User: The target is a DUF4398 domain-containing protein from Thiohalomonas denitrificans. Its sequence is: MVSLSRMTGALALLALAGGCTGPQFTEPPTVSLSDAEQALEEAHATRAAEFAALEVQMAEDKLKQARSIAASEEPSNRSRHLAEQAEIDARLAIMKAETERLQQIKRQLEENIELLREELDS

The starting minibinder, 83 residues long, is: STREGIREGLREALREVENPEPRSPEQPAKGAAFTYFLQRSQRPLAALSDEPDNPAALRELIALLEVSLEILDDIIAIEEAAR

A model of the two together, with the target as the first chain:
């Protein structure tokens, strides 16, 4: 029978130090920062800086600010909210860039067809 | 020249559609169809290099590009609907 009373004493000390968990605890920004970093990495892989440069820049600026706040070692809803906004901006950049790339190809095909029709009719 | 501009544009279009990020199951099939018809355009383009006024080659090229454009419109509509 090993040391149940020592286990009980250790739990009591932890209970006295506990009090930081609850529904009002500020959520750490670690998941939000990771999600934003992943979304920006995807945006760069899909060439969004070429087709949606403003949205990429906005996302990068917000992520930089969120990281700076998180590095202060205090939990902050501001850091989490900025990271969430950075992810949104990065995902908007991806969506905009995909559509703009395809629209550019469409315009090019339309121009080619018109030029060829003019040659045929001449 | 206008014809060389068209050739360069078709090569670029093939590269740009080659690896789309799919948002639905039907988009990879539409990308493959777009690539197929656009690649078929190489034959009438080659004929126009040898005979620049060849009306059959011009009609064939126009028809293939029009099919490619219809498929591209479908791809764009799928992308916009997924937003």
């Amino acid at each position: 029978m090993v040391s149940l009373s020592r286990m009980t004493g250790a739990l009591a000390l932890l209970a006295l130090a506990g009090g930081c968990t609850g529904p009002q605890f500020t959520e750490p920004p670690t998941v939000s920062l990771s999600d934003a970093e992943q979304a920006l990495e995807e945006a760069h892989a899909t060439r969004a800086a070429e087709f949606a440069a403003l949205e990429v820049q906005m996302a990068e600026d917000k992520l930089k600010q969120a990281r700076s706040i998180a590095a202060s070692e205090e939990p902050s809803n501001r850091s989490r909210h900025l990271a969430e906004q950075a992810e949104i901006d990065a995902r908007l950049a991806i969506m905009k860039a995909e559509t703009e790339r395809l629209q550019q190809i469409k315009r090019q095909l339309e121009e080619n067809i018109e030029l060829l029709r003019e040659e045929l009719d001449s | 020249s206008t014809r060389e501009g068209i050739r360069e544009g078709l090569r670029e279009a093939l590269r740009e559609v080659e690896n789309p990020e799919p948002r639905s199951p039907e988009q990879p099939a539409k990308g493959a169809a777009f690539t197929y018809f656009l690649q078929r355009s190489q034959r009438p383009l080659a004929a126009l290099s040898d005979e620049p006024d060849n009306p059959a080659a011009l009609r064939e090229l126009i028809a293939l590009l029009e099919v490619s454009l219809e498929i591209l419109d479908d791809i764009i509509a799928i992308e916009e609907a997924a937003r």

Where does it sit?

Model: Along a helical stretch of the target, roughly M95 to L120, where nonpolar side chains lie among charged ones. Binder helix 3 supplies most contacts, helped by helix 1. All structures and binding effects here are computed predictions, not measurements.

User: Each round alters the running best. Good or bad for binding: I75V with E79Q?

Model: Bad, by prediction. In binder helix 3, position 75 only grazes target L102 either way. Q79 replaces a like-charge encounter with target E98 by a hydrogen bond, which looks helpful. But the pose shifts, and helix 1 loses contacts, including binder E16's salt bridge to target R47. Those losses may outweigh the gain.

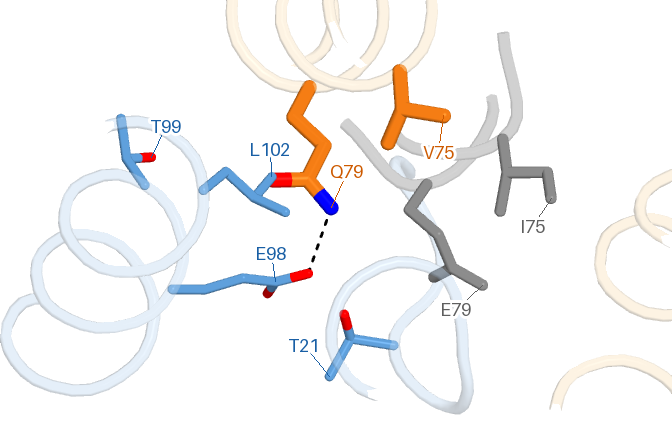
E79Q and I75V near target E98, T99 and L102, with old side chains gray, new ones orange and target residues blue. Dashes in these pictures mark polar contacts in a single prediction; a bond that most other predictions lack is treated as absent in the text.

User: Predict the consequence of V17W with R23N for target engagement.

Model: Probably no change. In helix 1, the bulkier W17 settles against target L102 and I105. Loop residue 23 trades target M95 and a salt bridge with E98 for contact with I94, while binder E16 loses its bridge to target R101. Gains and losses may cancel.

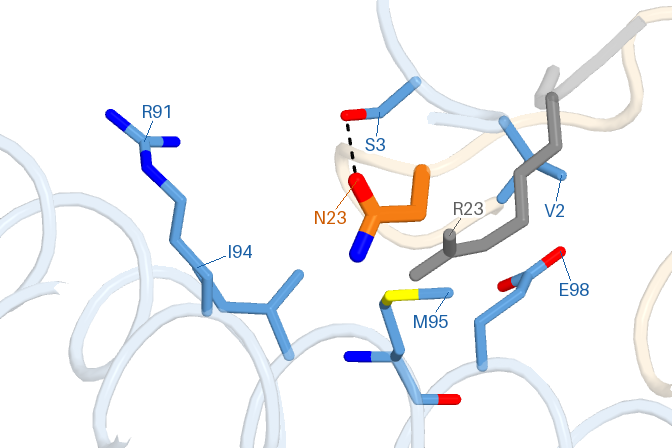
R23N near target I94, M95 and E98.

User: Does the L72F, E80K variant retain less affinity than the running best?

Model: Yes, far less is predicted. In helix 3, L72 nestles among target L102, I105 and K106, and E80 rests on target T99. The variant cannot be placed reliably, so its contacts are unknown. A rigid ring may not fit the leucine's space, though the charge reversal could also matter.

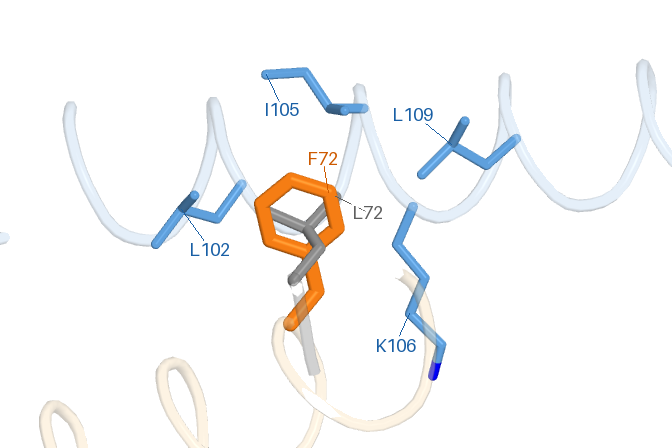
L72F among target L102, I105, K106 and L109.

User: Quick question: do L58F and R59L improve binding?

Model: No, predicted binding stays about the same. Early in helix 3, F58 keeps target E119 and L120 and also reaches L116, while L59 largely withdraws from target L120. This end of the interface seems accommodating.

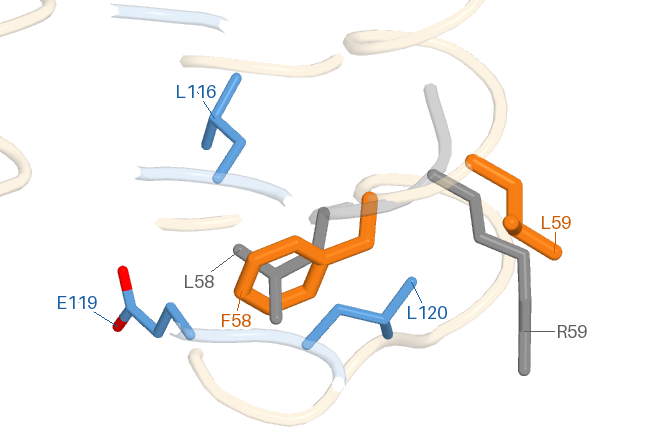
L58F and R59L beside target L116, E119 and L120.

User: Where does E16D with E80W stand relative to the running best?

Model: Behind it in predicted binding. In helix 1, D16 still touches target R101 and I105 but lacks glutamate's salt bridges to R47 and R101, plausibly because it is shorter. W80 lies against target T99, as E80 does. The lost bridges suggest a cause, but neither substitution is tested alone.

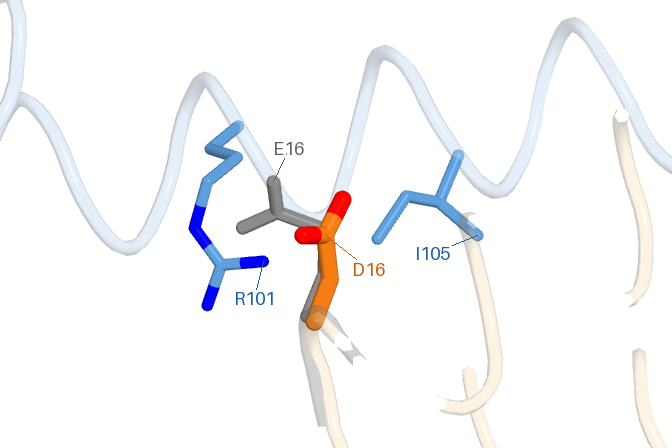
E16D beside target R101 and I105.

User: Is R23S with L61H tolerated without loss of affinity?

Model: No, expected affinity drops sharply, and no dependable pose emerges. Serine probably cannot match loop residue R23's reach to target M95 and E98, while histidine puts a polar ring where helix 3's L61 meets target L116. Either or both could be responsible.

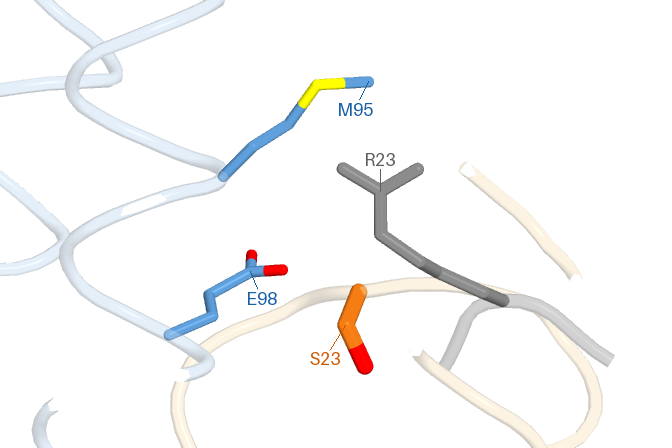
R23S, overlaid on the earlier pose, near target M95 and E98.

User: Good or bad for binding: E21K with L72F?

Model: Very bad in the prediction, again without a reliable pose. Loop residue E21 has no stable target contact to lose, whereas L72 fits among target L102, I105 and K106. Both variants containing L72F fare very poorly, which casts suspicion on the ring without proving it responsible.

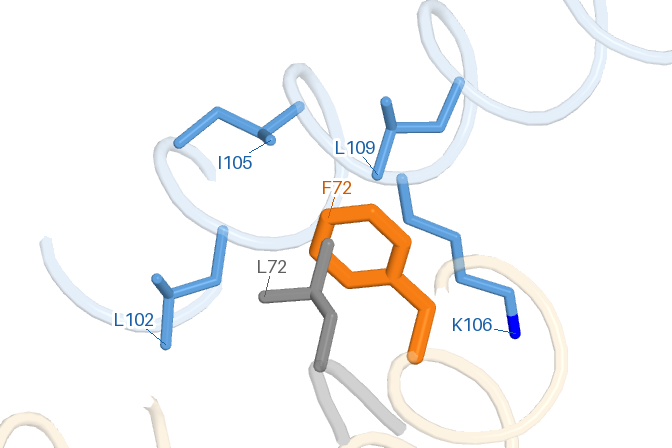
L72F, overlaid on the earlier pose, among target L102, I105, K106 and L109.

User: Predict the consequence of A13V with E21L.

Model: Probably no change in engagement. In helix 1, A13 skims target I105, whereas V13 leans on Q108. L21 only brushes target R101 and L102, and binder R23 loses its salt bridge to target E98, perhaps offsetting these gains. The starting design remains the running best.

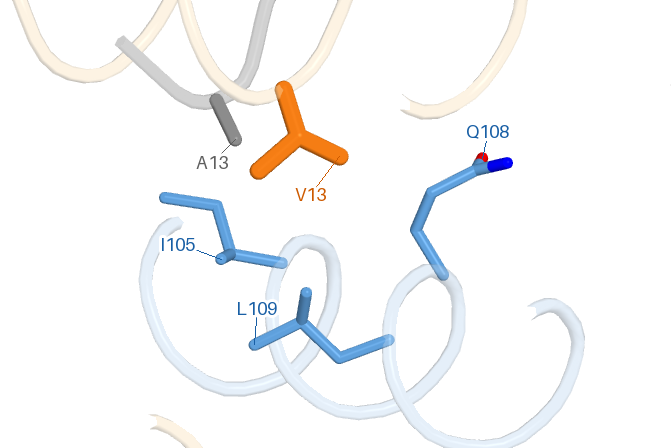
A13V near target I105, Q108 and L109.

User: Does the S49E, E79N variant retain less affinity?

Model: No, it is predicted to hold more, and both substitutions carry forward. Position 49, in helix 2, has no steady target contact before or after. N79 lightly touches target E98, T99 and L102 and removes a negative charge beside E98. Reduced repulsion may help, but cannot be the whole story, since E79Q also removes that charge and falls behind when paired with I75V.

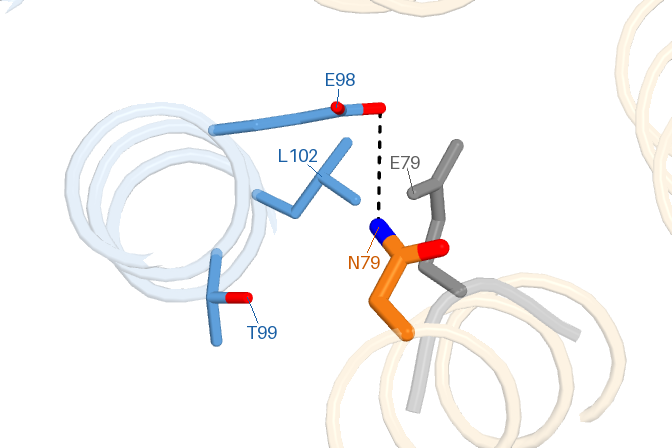
E79N near target E98, T99 and L102.

User: Do P20I and R83M make it bind better?

Model: Yes, predicted binding goes up, and both join the running best. Loop residue P20 hardly reaches target E98, but I20 lies against E98 and L102. At the binder's terminus, M83 extends arginine's contact with target M95 to L92, K96 and T99. Binder N79 also gains a hydrogen bond to target T99. Broader nonpolar packing plausibly helps, though the credit cannot be divided.

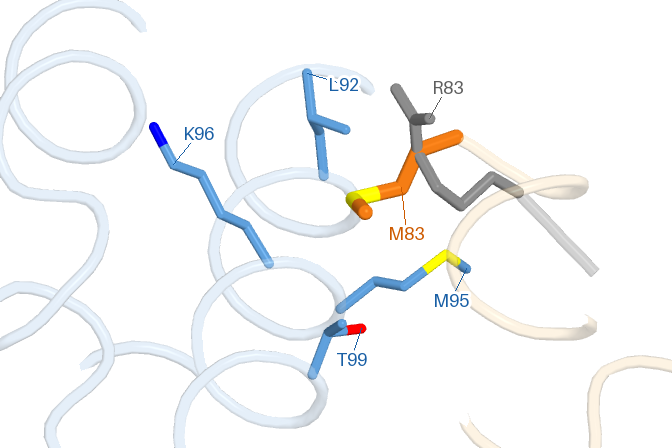
R83M against target L92, M95, K96 and T99.

User: Where does the G5Y, L58K variant stand?

Model: Level with the running best, as modelled. In helix 1, Y5 adds only glancing contact with target Q108, E111 and N112. K58 gives up target L116, keeps E119 and L120, and forms a salt bridge with E119, apparently an even trade.

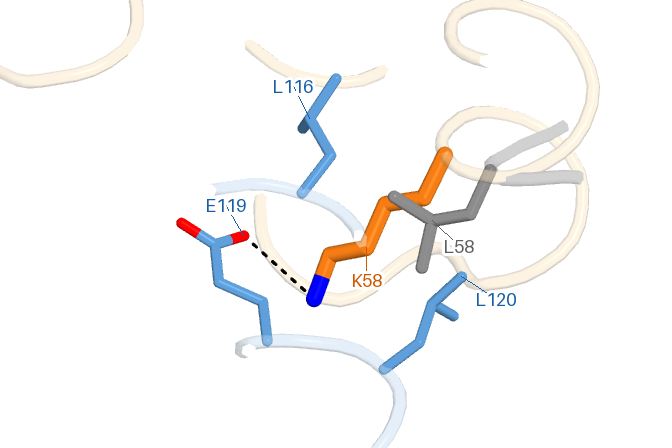
L58K beside target L116, E119 and L120.

User: Is R3Q with E21Q tolerated?

Model: Yes, with predicted affinity unchanged. In helix 1, Q3 loses arginine's salt bridge to target E119. Q21 turns a like-charge approach to target E42 into a hydrogen bond and keeps a backbone hydrogen bond with target E98. The effects may balance, or both may be small.

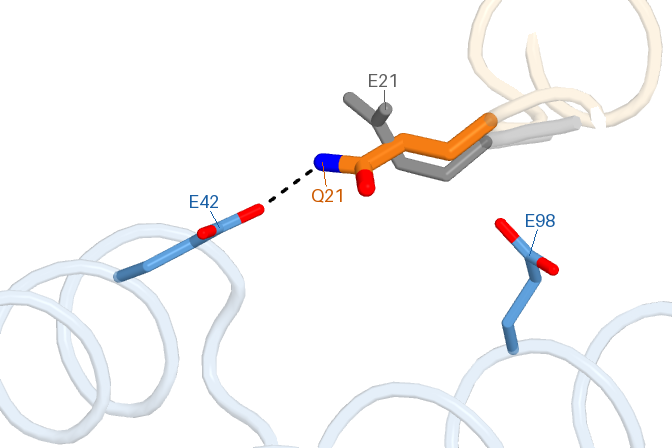
E21Q near target E42 and E98.

User: Good or bad for binding: L10V with L61K?

Model: Neither, by prediction. In helix 1, V10 loses leucine's faint touch on target L109. K61 still lies against target L116, probably using the hydrocarbon part of its side chain, so leucine does not seem essential there.

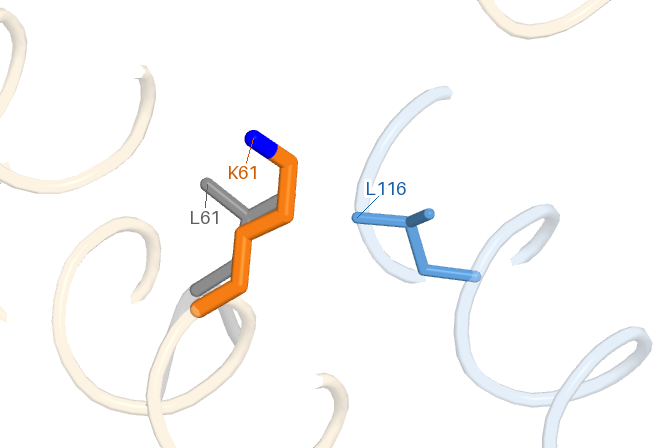
L61K beside target L116.

User: Predict the consequence of L58A with I76K.

Model: Probably weaker engagement. The small A58 keeps target L120 but loses L116 and E119. Further along helix 3, K76 keeps target L102 and Q103, hydrogen bonding to the latter, but loses K106. Binder A13, E16 and I20 also shed contacts. Lysine may be unwelcome beside the positive K106, though lost packing at 58 could contribute.

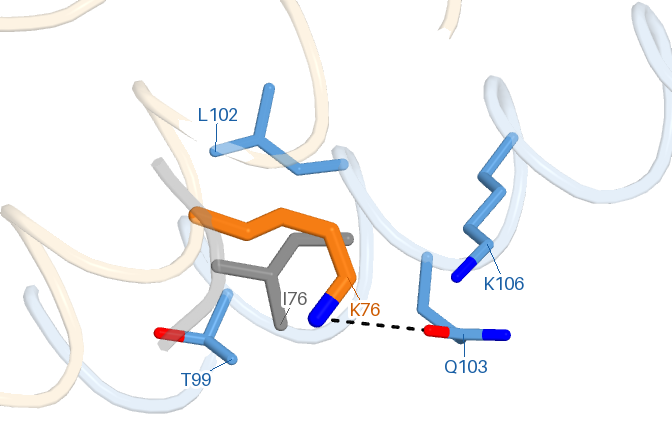
I76K near target L102, Q103 and K106.

User: Does the L10V, P28G variant retain less affinity than the running best?

Model: No, its computed affinity is higher, and both substitutions are kept. V10 gives up a slight contact with target L109, and position 28, in helix 2, has no steady contact either way. Elsewhere, binder N79 gains target M95, while binder L58 loses target L116 and binder E21 its backbone bond to target E98. These contacts do not explain the improvement.

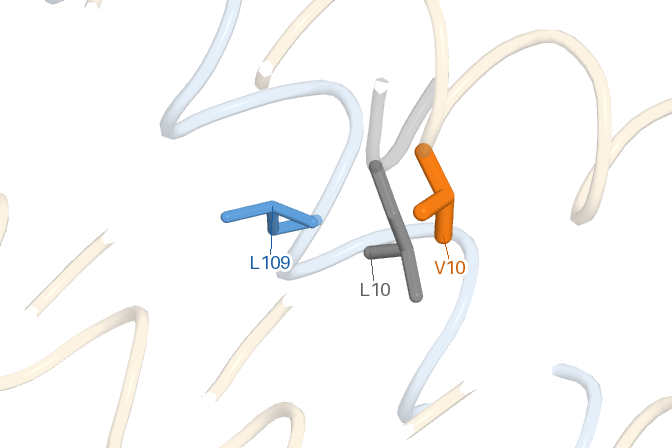
L10V near target L109.

User: Do R3N and I6M improve binding?

Model: No, modelled binding stays about the same. In helix 1, N3 lacks the salt bridge to target E119, while the longer M6 keeps target N112 and L116 and adds L115. The extra packing may compensate.

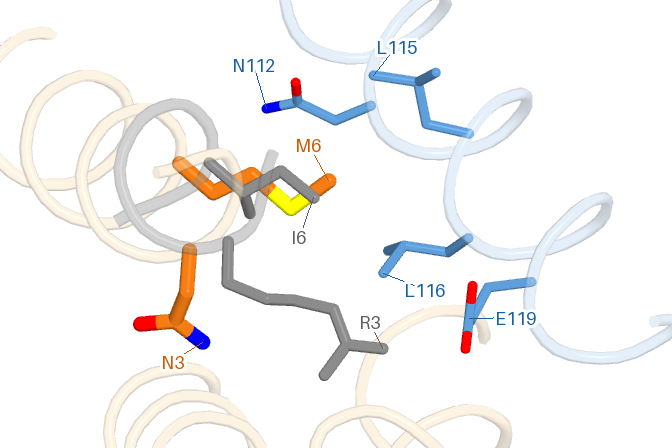
I6M and R3N near target N112, L115, L116 and E119.

User: Where does R3P with L65Q stand?

Model: Level with the running best in predicted binding. P3 also forfeits the bridge to target E119. In helix 3, Q65 preserves leucine's contact with target I113 and hydrogen bonds to N112, which may be why a polar group is acceptable here.

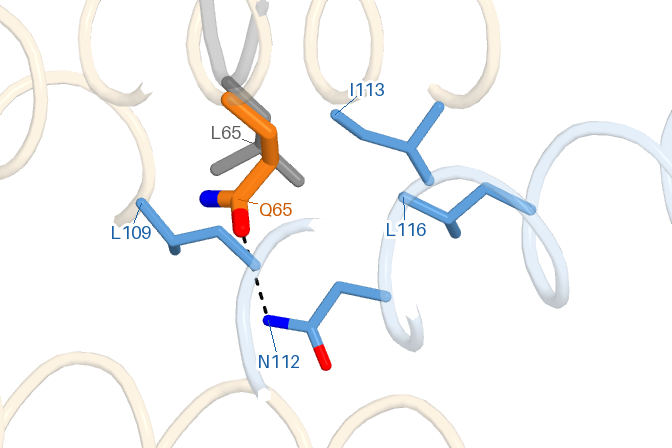
L65Q among target L109, N112, I113 and L116.

User: Which design is best overall?

Model: The one carrying L10V, P20I, P28G, S49E, E79N and R83M, predicted to bind far better than the start: STREGIREGVREALREVENIEPRSPEQGAKGAAFTYFLQRSQRPLAALEDEPDNPAALRELIALLEVSLEILDDIIAINEAAM

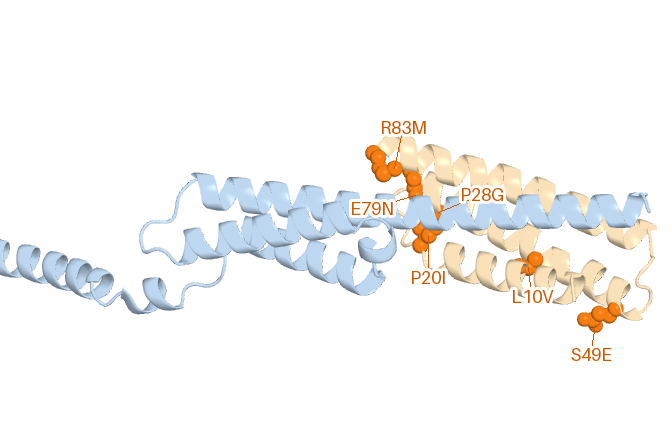
The final complex, with the target pale blue, the binder pale orange and substituted side chains as orange spheres.

User: What does this target want from a binder?

Model: The predictions favor a nonpolar stripe on binder helix 3, with I62, L65, L69, L72 and I76 following the target from L116 back to L102. Acidic side chains flank it, binder E66 pairing with target R117 and binder D73 with target K106. Binder I6, E16 and F34 add packing, and binder R23 bridges to target E98.

Around target L92 to L102, they favor hydrophobic side chains at binder positions 20 and 83 and a short, neutral amide at 79. V10, G28 and E49 accompany gains without steady contacts of their own. Binder position 3 tolerates losing its salt bridge, 58 accepts phenylalanine or lysine, 61 lysine, and 65 glutamine.

The predictions most clearly disfavor phenylalanine at 72 and the pair R23S with L61H. They also discourage E16D with E80W, L58A with I76K, and I75V with E79Q. Because the substitutions come in pairs, each single-position preference remains an inference.